Interviewer: The target is a predicted transcriptional regulator from Lewinellaceae: MSKDKNTQPTASELAVLQLLWERGPLSVKEIHEELSKERDVVYTTVLKTMQVMFERGFLSRESQGRKHIYAAAIAREDTQNSLLDTFIDKAFGGSAKELAMRALGNYKTSQSDIDDLKALIDKLENKQK

The starting design is an 86-residue minibinder: SDDEELAELRRLIERRAGALVIFIVRARYLNERDFYAADRAMRRDFRELRKRARRSGNEELALHAEGLSMIFRDASAKYRRRFERQ

Predicted structure:
Amino acid sequence: MSKDKNTQPTASELAVLQLLWERGPLSVKEIHEELSKERDVVYTTVLKTMQVMFERGFLSRESQGRKHIYAAAIAREDTQNSLLDTFIDKAFGGSAKELAMRALGNYKTSQSDIDDLKALIDKLENKQK
Amino acid sequence: SDDEELAELRRLIERRAGALVIFIVRARYLNERDFYAADRAMRRDFRELRKRARRSGNEELALHAEGLSMIFRDASAKYRRRFERQ
């Protein structure tokens, strides 16, 4: 009843988590280097973001000399499922939502579920022609 | 106007979510050529979606674009393994 999505990561926080889930523990410098390949981002902004994420419980850290090494402290699967549920609900609605969630949230869905979803999607594609 | 641009971005995100579902359902059955063609097109579309959503300043839309792209990358990597196990 009173639950809120204020614990959900921001887009920037999700990008940091994605790197940590994929690469393991990293320093702020390493995260900044990876993010800079794709977007304009200032080191101090990355540092502040990761400090806030640590305070929010999204990251853990260990000191290594004068710097910190950060790791993701929340589970990738739980985070992705929560975001998927929210987004799929808004994108599909109704019965298509149920089928889409089964397919996307579990790649090991039954062939019958997959056939139903494919048929529904094919109908939607033909209507958009 | 900014409102029209956000509305267009919302519709684009919805279309990309639908395309992602189609990709996941169909990728299991595509041959190598068709899989990589679909994968390249999806990769390009999500790159542009993330860039546009980030520039919009709308946090909800930026998060949705990032989340969809992440799900696509996971699915792509999983199905690509079919062609790398020669």
């Amino acid at each position: 009843m009173s639950k809120d999505k204020n614990t959900q990561p921001t887009a920037s926080e999700l990008a940091v988590l994605q790197l940590l889930w994929e690469r393991g523990p990293l320093s702020v410098k390493e995260i900044h280097e990876e993010l800079s390949k794709e977007r304009d981002v200032v080191y101090t902004t990355v540092l502040k973001t990761m400090q806030v994420m640590f305070e929010r419980g999204f990251l853990s850290r260990e000191s290594q000399g004068r710097k910190h090494i950060y790791a993701a402290a929340i589970a990738r699967e739980d985070t992705q499922n929560s975001l998927l549920d929210t987004f799929i609900d808004k994108a599909f609605g109704g019965s298509a939502k149920e089928l889409a969630m089964r397919a996307l949230g579990n790649y090991k869905t039954s062939q019958s579920d997959i056939d139903d979803l494919k048929a529904l999607i094919d109908k939607l594609e033909n209507k958009q022609k | 106007s900014d409102d029209e641009e956000l509305a267009e971005l919302r519709r684009l995100i919805e279309r990309r979510a639908g395309a992602l579902v189609i990709f996941i359902v169909r990728a299991r059955y595509l041959n190598e050529r068709d899989f990589y063609a679909a994968d390249r097109a999806m990769r390009r579309d999500f790159r542009e979606l993330r860039k546009r959503a980030r520039r919009s300043g709308n946090e909800e839309l930026a998060l949705h674009a990032e989340g969809l792209s992440m799900i696509f990358r996971d699915a792509s990597a999983k199905y690509r393994r079919r062609f790398e196990r020669q």

How does it sit?

Designer: All structures and binding effects here are computed, not measured. The binder's first helix lies against the target's Phe92, Leu104, Tyr107, Leu117 and Ile121. Its second reaches target Glu38 and Arg39. Its third runs along target Ala11, Leu14, Leu83 and Phe87, and makes polar contacts with Arg76 and Gln80 nearby.

Interviewer: Take that as the working design. What does the binder substitution Asp74→Leu do?

Designer: Asp74 forms a salt bridge with target Arg76 and a hydrogen bond with Gln80. Leucine is expected to hurt badly, and the mutant has no reliable pose. A hydrocarbon side chain can make neither bond, which probably explains the loss.

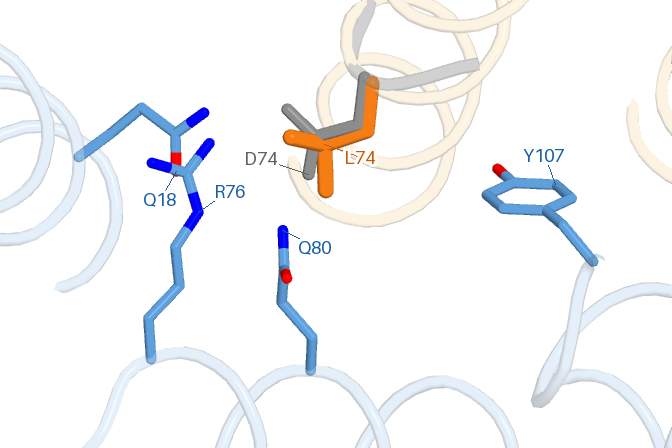
Asp74→Leu overlaid on the earlier pose near target Arg76 and Gln80, with the old side chain gray, the new one orange and target residues blue. Throughout, dashed lines are the polar contacts of just the one model drawn; the text follows the consensus of the predictions, so the two can differ.

Interviewer: And Val21→Trp + Arg26→Asn + Glu59→Lys?

Designer: Val21 touches target Phe92 and Leu117, while Arg26 has no steady partner. Glu59 rests on target Thr10 and hydrogen-bonds to the Ala11 backbone. The combination is expected to hurt, leaving the placement uncertain. Tryptophan's bulk or the charge reversal could be responsible.

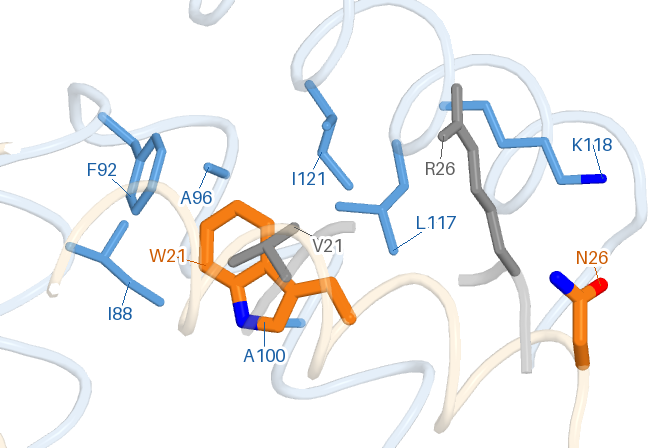
Val21→Trp + Arg26→Asn, with target Phe92, Leu117 and Ile121.

Interviewer: What about Ile13→Val + Arg28→Glu + Arg50→Tyr + Glu59→Tyr?

Designer: Ile13 makes no lasting contact. Arg28 bonds to the backbone of target Tyr107, Arg50 pairs with target Glu38, and Glu59 holds target Thr10 and Ala11. This is expected to hurt severely. No dependable pose emerges, perhaps because several polar links disappear together.

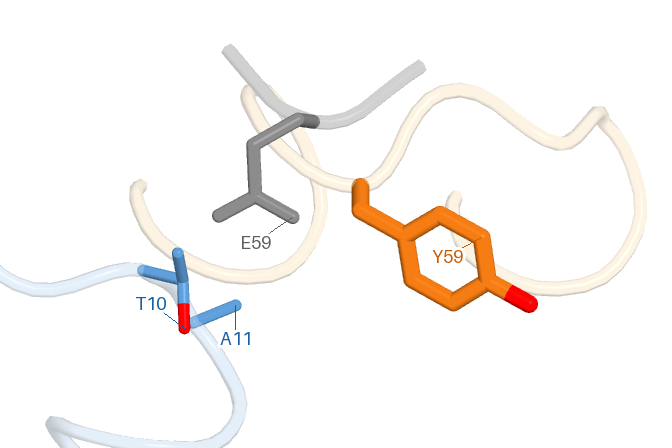
Glu59→Tyr overlaid on the earlier pose, beside target Thr10 and Ala11.

Interviewer: Val21→Leu + Asp74→Tyr + Lys78→Met?

Designer: Val21 meets target Phe92 and Leu117, Asp74 bonds to target Arg76 and Gln80, and Lys78 leans on target Tyr107. Replacing them is expected to hurt greatly. The binder cannot be placed confidently, and losing the bonds at position 74 is again a plausible cause.

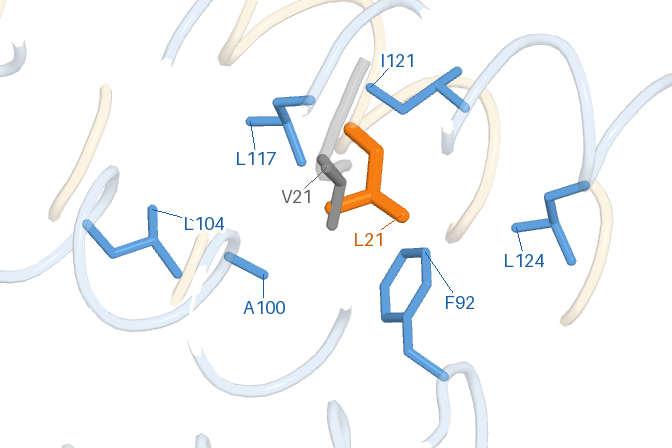
Val21→Leu among target Phe92, Leu104 and Leu117.

Interviewer: How does Ile13→Met + Leu63→Ala + Ala75→Lys fare?

Designer: Only Leu63 has steady contacts, with target Gln8, Ala11 and Leu83. The set is expected to hurt, and its pose is unclear. Alanine may be too short to fill the leucine's space.

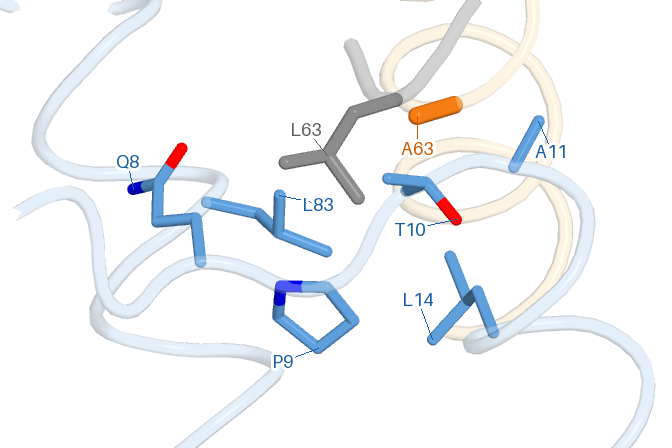
Leu63→Ala near target Gln8, Ala11 and Leu83.

Interviewer: And Arg26→Asp + Arg50→His?

Designer: Arg26 lacks a regular partner, whereas Arg50 forms a salt bridge with target Glu38. The pair is expected to hurt and gives no trustworthy pose. Histidine, shorter and mostly neutral, probably cannot keep that bridge.

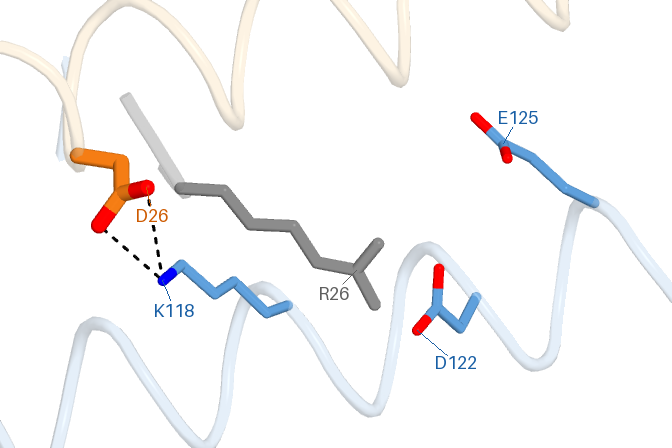
Arg26→Asp with target Lys118, Asp122 and Glu125.

Interviewer: What happens with Ile24→Phe + Tyr29→Trp?

Designer: Ile24 touches target Leu104 and Tyr107, and Tyr29 touches nothing consistently. This is expected to make little difference, so it is not kept. Phe24 retains only target Leu104 and Trp29 finds no partner, so the larger rings seem to add nothing.

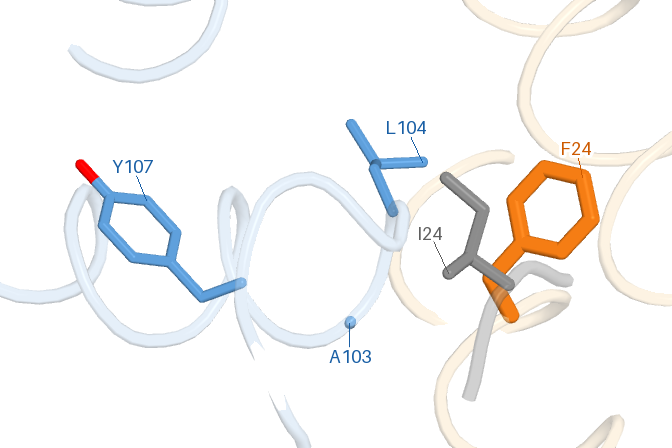
Ile24→Phe beside target Ala103, Leu104 and Tyr107.

Interviewer: Arg26→Glu + Glu59→Leu?

Designer: Arg26 is unpaired, and Glu59 holds target Thr10 and Ala11. These substitutions are expected to hurt, with no clear pose resulting. Leucine's side chain cannot accept the backbone hydrogen bond, and Glu26 might be repelled by nearby target acids.

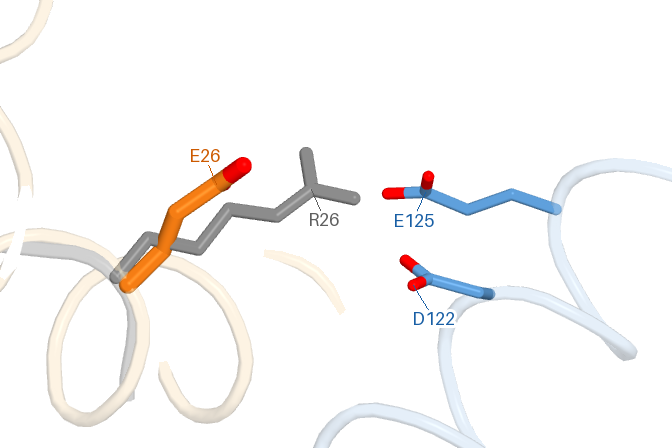
Arg26→Glu overlaid on the earlier pose, near target Asp122 and Glu125.

Interviewer: What of Glu14→Gln + Arg54→Ser + Leu63→Thr + Glu66→Tyr?

Designer: Glu14 grazes target Lys90, Arg54 lies against target Arg39, and Leu63 meets target Gln8, Ala11 and Leu83. Glu66 touches target Ala11 and Leu14 and pairs with Arg39. Changing all four is expected to hurt. The pose is unresolved, so poorer packing around target Ala11 is only a guess.

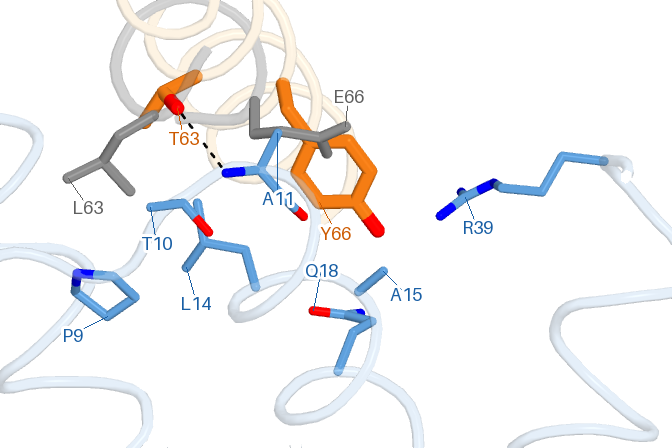
Leu63→Thr + Glu66→Tyr with target Ala11, Leu14 and Arg39.

Interviewer: And Tyr29→Glu + Glu59→Ala + Leu63→Ile?

Designer: Tyr29 has no stable contact, while Glu59 and Leu63 both meet target Ala11. This too is expected to hurt, and no convincing pose appears. The lost hydrogen bond or isoleucine's different branching may matter.

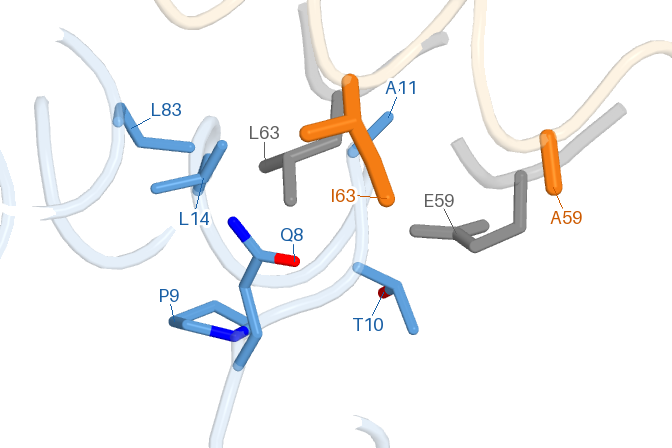
Glu59→Ala + Leu63→Ile near target Thr10, Ala11 and Leu83.

Interviewer: What about Ala17→Ile?

Designer: Ala17 only brushes target Ala91 and Phe92. Isoleucine is expected to help, and it enters the working design. It settles against target Phe87 and Ala91, probably covering hydrophobic surface that alanine hardly reaches in this pose.

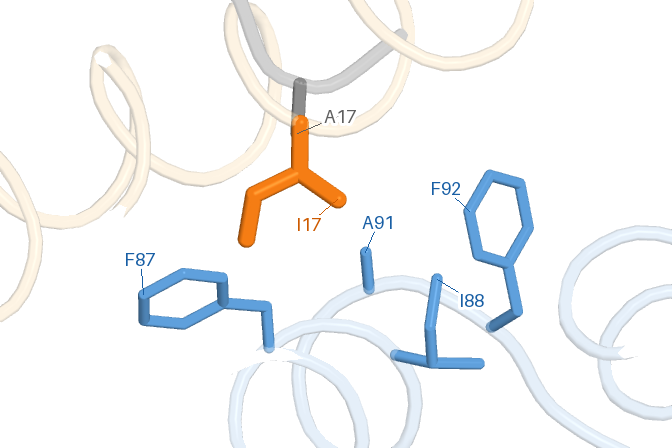
Ala17→Ile among target Phe87, Ala91 and Phe92.

Interviewer: From there, Tyr29→Glu + Glu59→Tyr + Glu66→His + Gly67→Met?

Designer: Tyr29 now touches target Lys118. Glu59 holds target Thr10 and Ala11, Glu66 pairs with target Arg39, and Gly67 skims target Leu14, Leu83 and Phe87. The combination is expected to hurt badly and yields no reliable placement. Removing both glutamates' polar links may contribute.

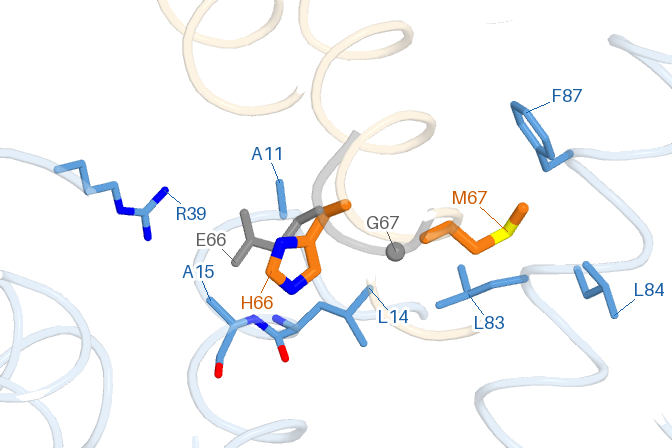
Glu66→His + Gly67→Met with target Leu14, Arg39 and Leu83.

Interviewer: How about Glu14→Lys + Met70→Ser?

Designer: Glu14 just reaches target Lys90, and Met70 lies against target Leu14, Gln18, Trp21 and Gln80. The pair is expected to help, and both carry forward. Ser70 hydrogen-bonds to target Gln18 and Gln80, although binder Asp74 loses its bond to the latter. Lys14 makes only glancing contacts. A small hydroxyl plausibly suits those glutamines, but neither substitution is tested alone.

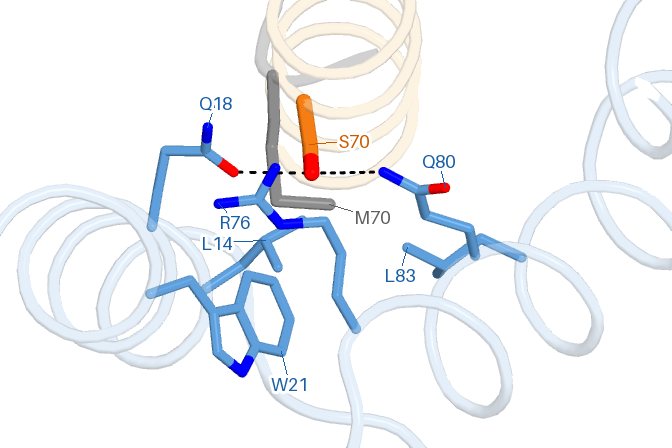
Met70→Ser near target Gln18, Trp21 and Gln80.

Interviewer: Arg15→Asp + Gly18→Ala + Glu66→Gln?

Designer: Arg15 has no steady partner, and Gly18 grazes target Phe92, Ile121 and Glu125. Glu66 meets target Ala11, Leu14 and Arg39. These changes are expected to hurt. The binder shifts: Asp15 pairs with target Arg102, Ala18 touches target Arg102 and Ala103, and Gln66 trades its salt bridge for contact with target Ala15. Packing lost at target Leu104 and Ile121 may outweigh the gains.

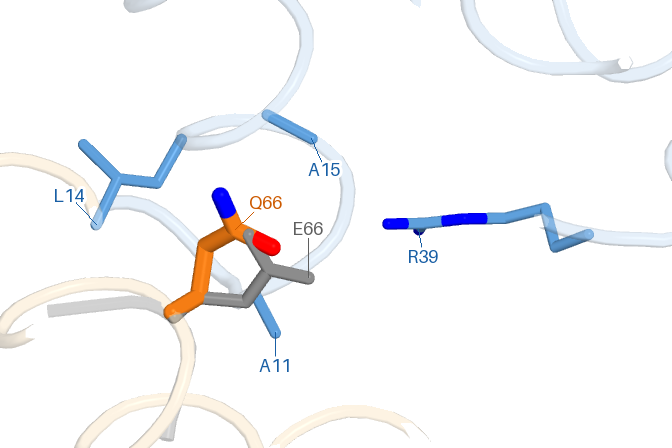
Glu66→Gln with target Ala11, Leu14, Ala15 and Arg39.

Interviewer: And Arg15→Asp + His64→Met + Glu66→Gln + Gly67→Leu?

Designer: Arg15 and Glu66 start as before. His64 rests on target Phe87, and Gly67 scarcely reaches target Leu14, Leu83 and Phe87. This set is expected to help, and all four join the working design. Leu67 now contacts target Gln80, Leu83 and Leu84, and Met64 keeps target Phe87. Gln66 lies on target Ala11, Leu14 and Ala15, while Asp15 is unpaired.

The previous mutant shares Asp15 and Gln66, so the difference lies in Met64, Leu67 or keeping Gly18. Leucine filling the space beside glycine is a reasonable explanation.

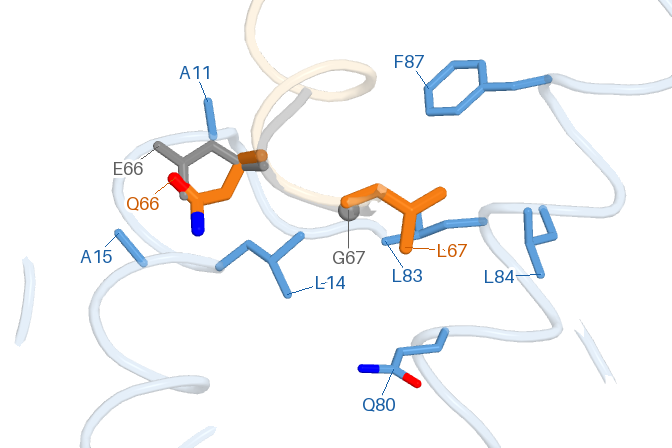
Glu66→Gln + Gly67→Leu near target Ala15, Gln80, Leu83 and Leu84.

Interviewer: What does Ser70→His + Asp74→Asn do?

Designer: Ser70 hydrogen-bonds to target Gln18, while Asp74 pairs with target Arg76 and touches Tyr107. Replacing both is expected to hurt severely. His70 lies against target Gln18 and Trp21 without serine's bond, and Asn74 only brushes its neighbours. Binder Arg26 also loses a recently gained salt bridge to target Asp122. The missing polar bonds probably matter, despite a new one from Gln66 to target Gln18.

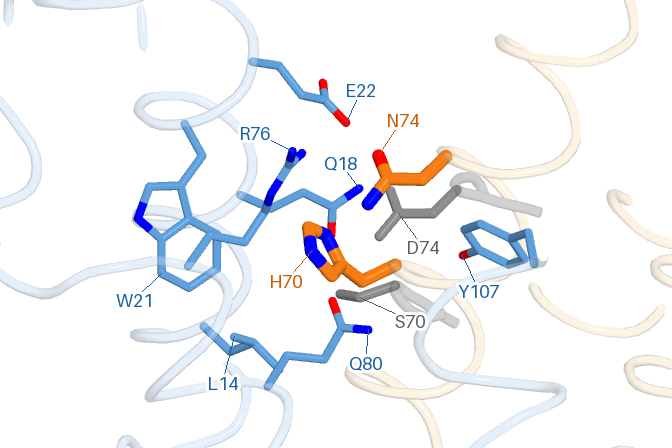
Ser70→His + Asp74→Asn with target Gln18, Trp21, Arg76 and Gln80.

Interviewer: And Ile17→Gly + Tyr29→Lys + Asp74→Ser?

Designer: Ile17 touches target Phe92. Tyr29 now bonds to target Gln111 and Asp115 and rests on Lys118, and Asp74 still meets target Arg76 and Tyr107. Together the substitutions are expected to help, and they are kept.

The pose shifts. Lys29 forms salt bridges with target Asp113 and Asp116 and a hydrogen bond with Ser112. Ser74 hydrogen-bonds to target Arg76 and Gln80, suggesting that polar bonding there matters more than charge. Gly17 makes little contact, so isoleucine's earlier benefit may depend on the old pose. No single substitution can take the credit.

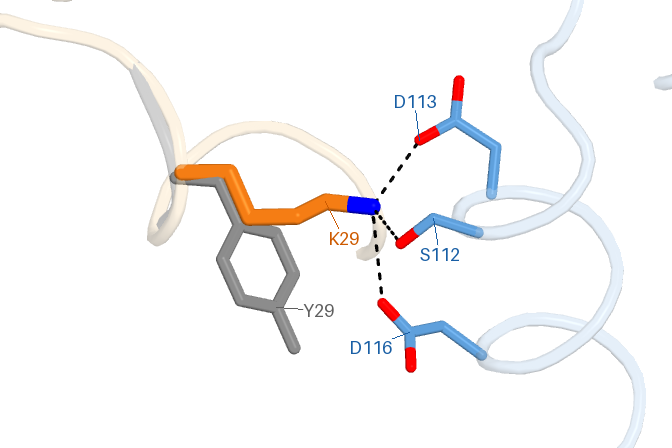
Tyr29→Lys, with the old binder overlaid on the new pose, beside target Ser112, Asp113 and Asp116.

Interviewer: Which design is best overall?

Designer: That mutant, which is predicted to bind far better than the start: SDDEELAELRRLIKDRGGALVIFIVRARKLNERDFYAADRAMRRDFRELRKRARRSGNEELALMAQLLSSIFRSASAKYRRRFERQ

It carries Glu14→Lys + Arg15→Asp + Ala17→Gly + Tyr29→Lys + His64→Met + Glu66→Gln + Gly67→Leu + Met70→Ser + Asp74→Ser, and its interface is modelled with confidence.

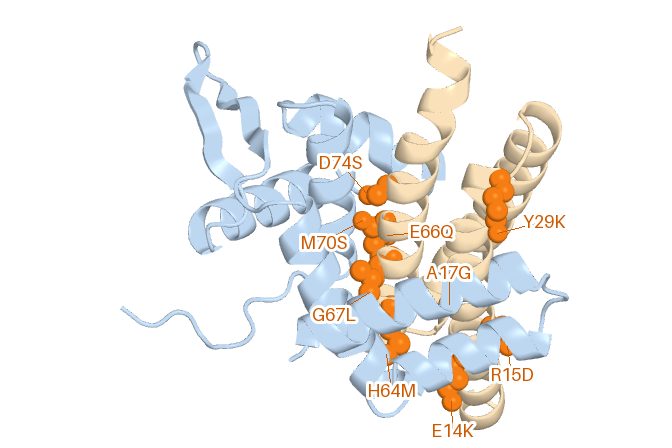
The final complex, with the target pale blue, the binder pale orange and side chains that differ from the start as orange spheres.

Interviewer: So what does this target want from a binder?

Designer: The predictions favor hydrophobic side chains at binder positions 63, 64, 67, 68 and 71, covering target Leu14, Leu83, Leu84 and Phe87. Beside them, they favor small hydrogen-bonding residues at binder positions 70 and 74, facing target Gln18, Arg76 and Gln80.

In the final pose, binder Val21, Ile22 and Val25 supply further packing, with complementary charges around them. Binder Arg26, Arg28 and Lys29 meet target Asp113 and Asp116, and binder Asp15 meets target Arg102. Elsewhere, binder Arg50 pairs with target Glu38, and binder Glu59 bonds to the backbone of target Ala11.

The clearest thing to avoid is a side chain at position 74 that gives up polar bonding. Every mutant replacing binder Val21, Arg26, Arg50, Glu59 or Leu63 also fares worse, so the predictions favor keeping them, though none is changed alone.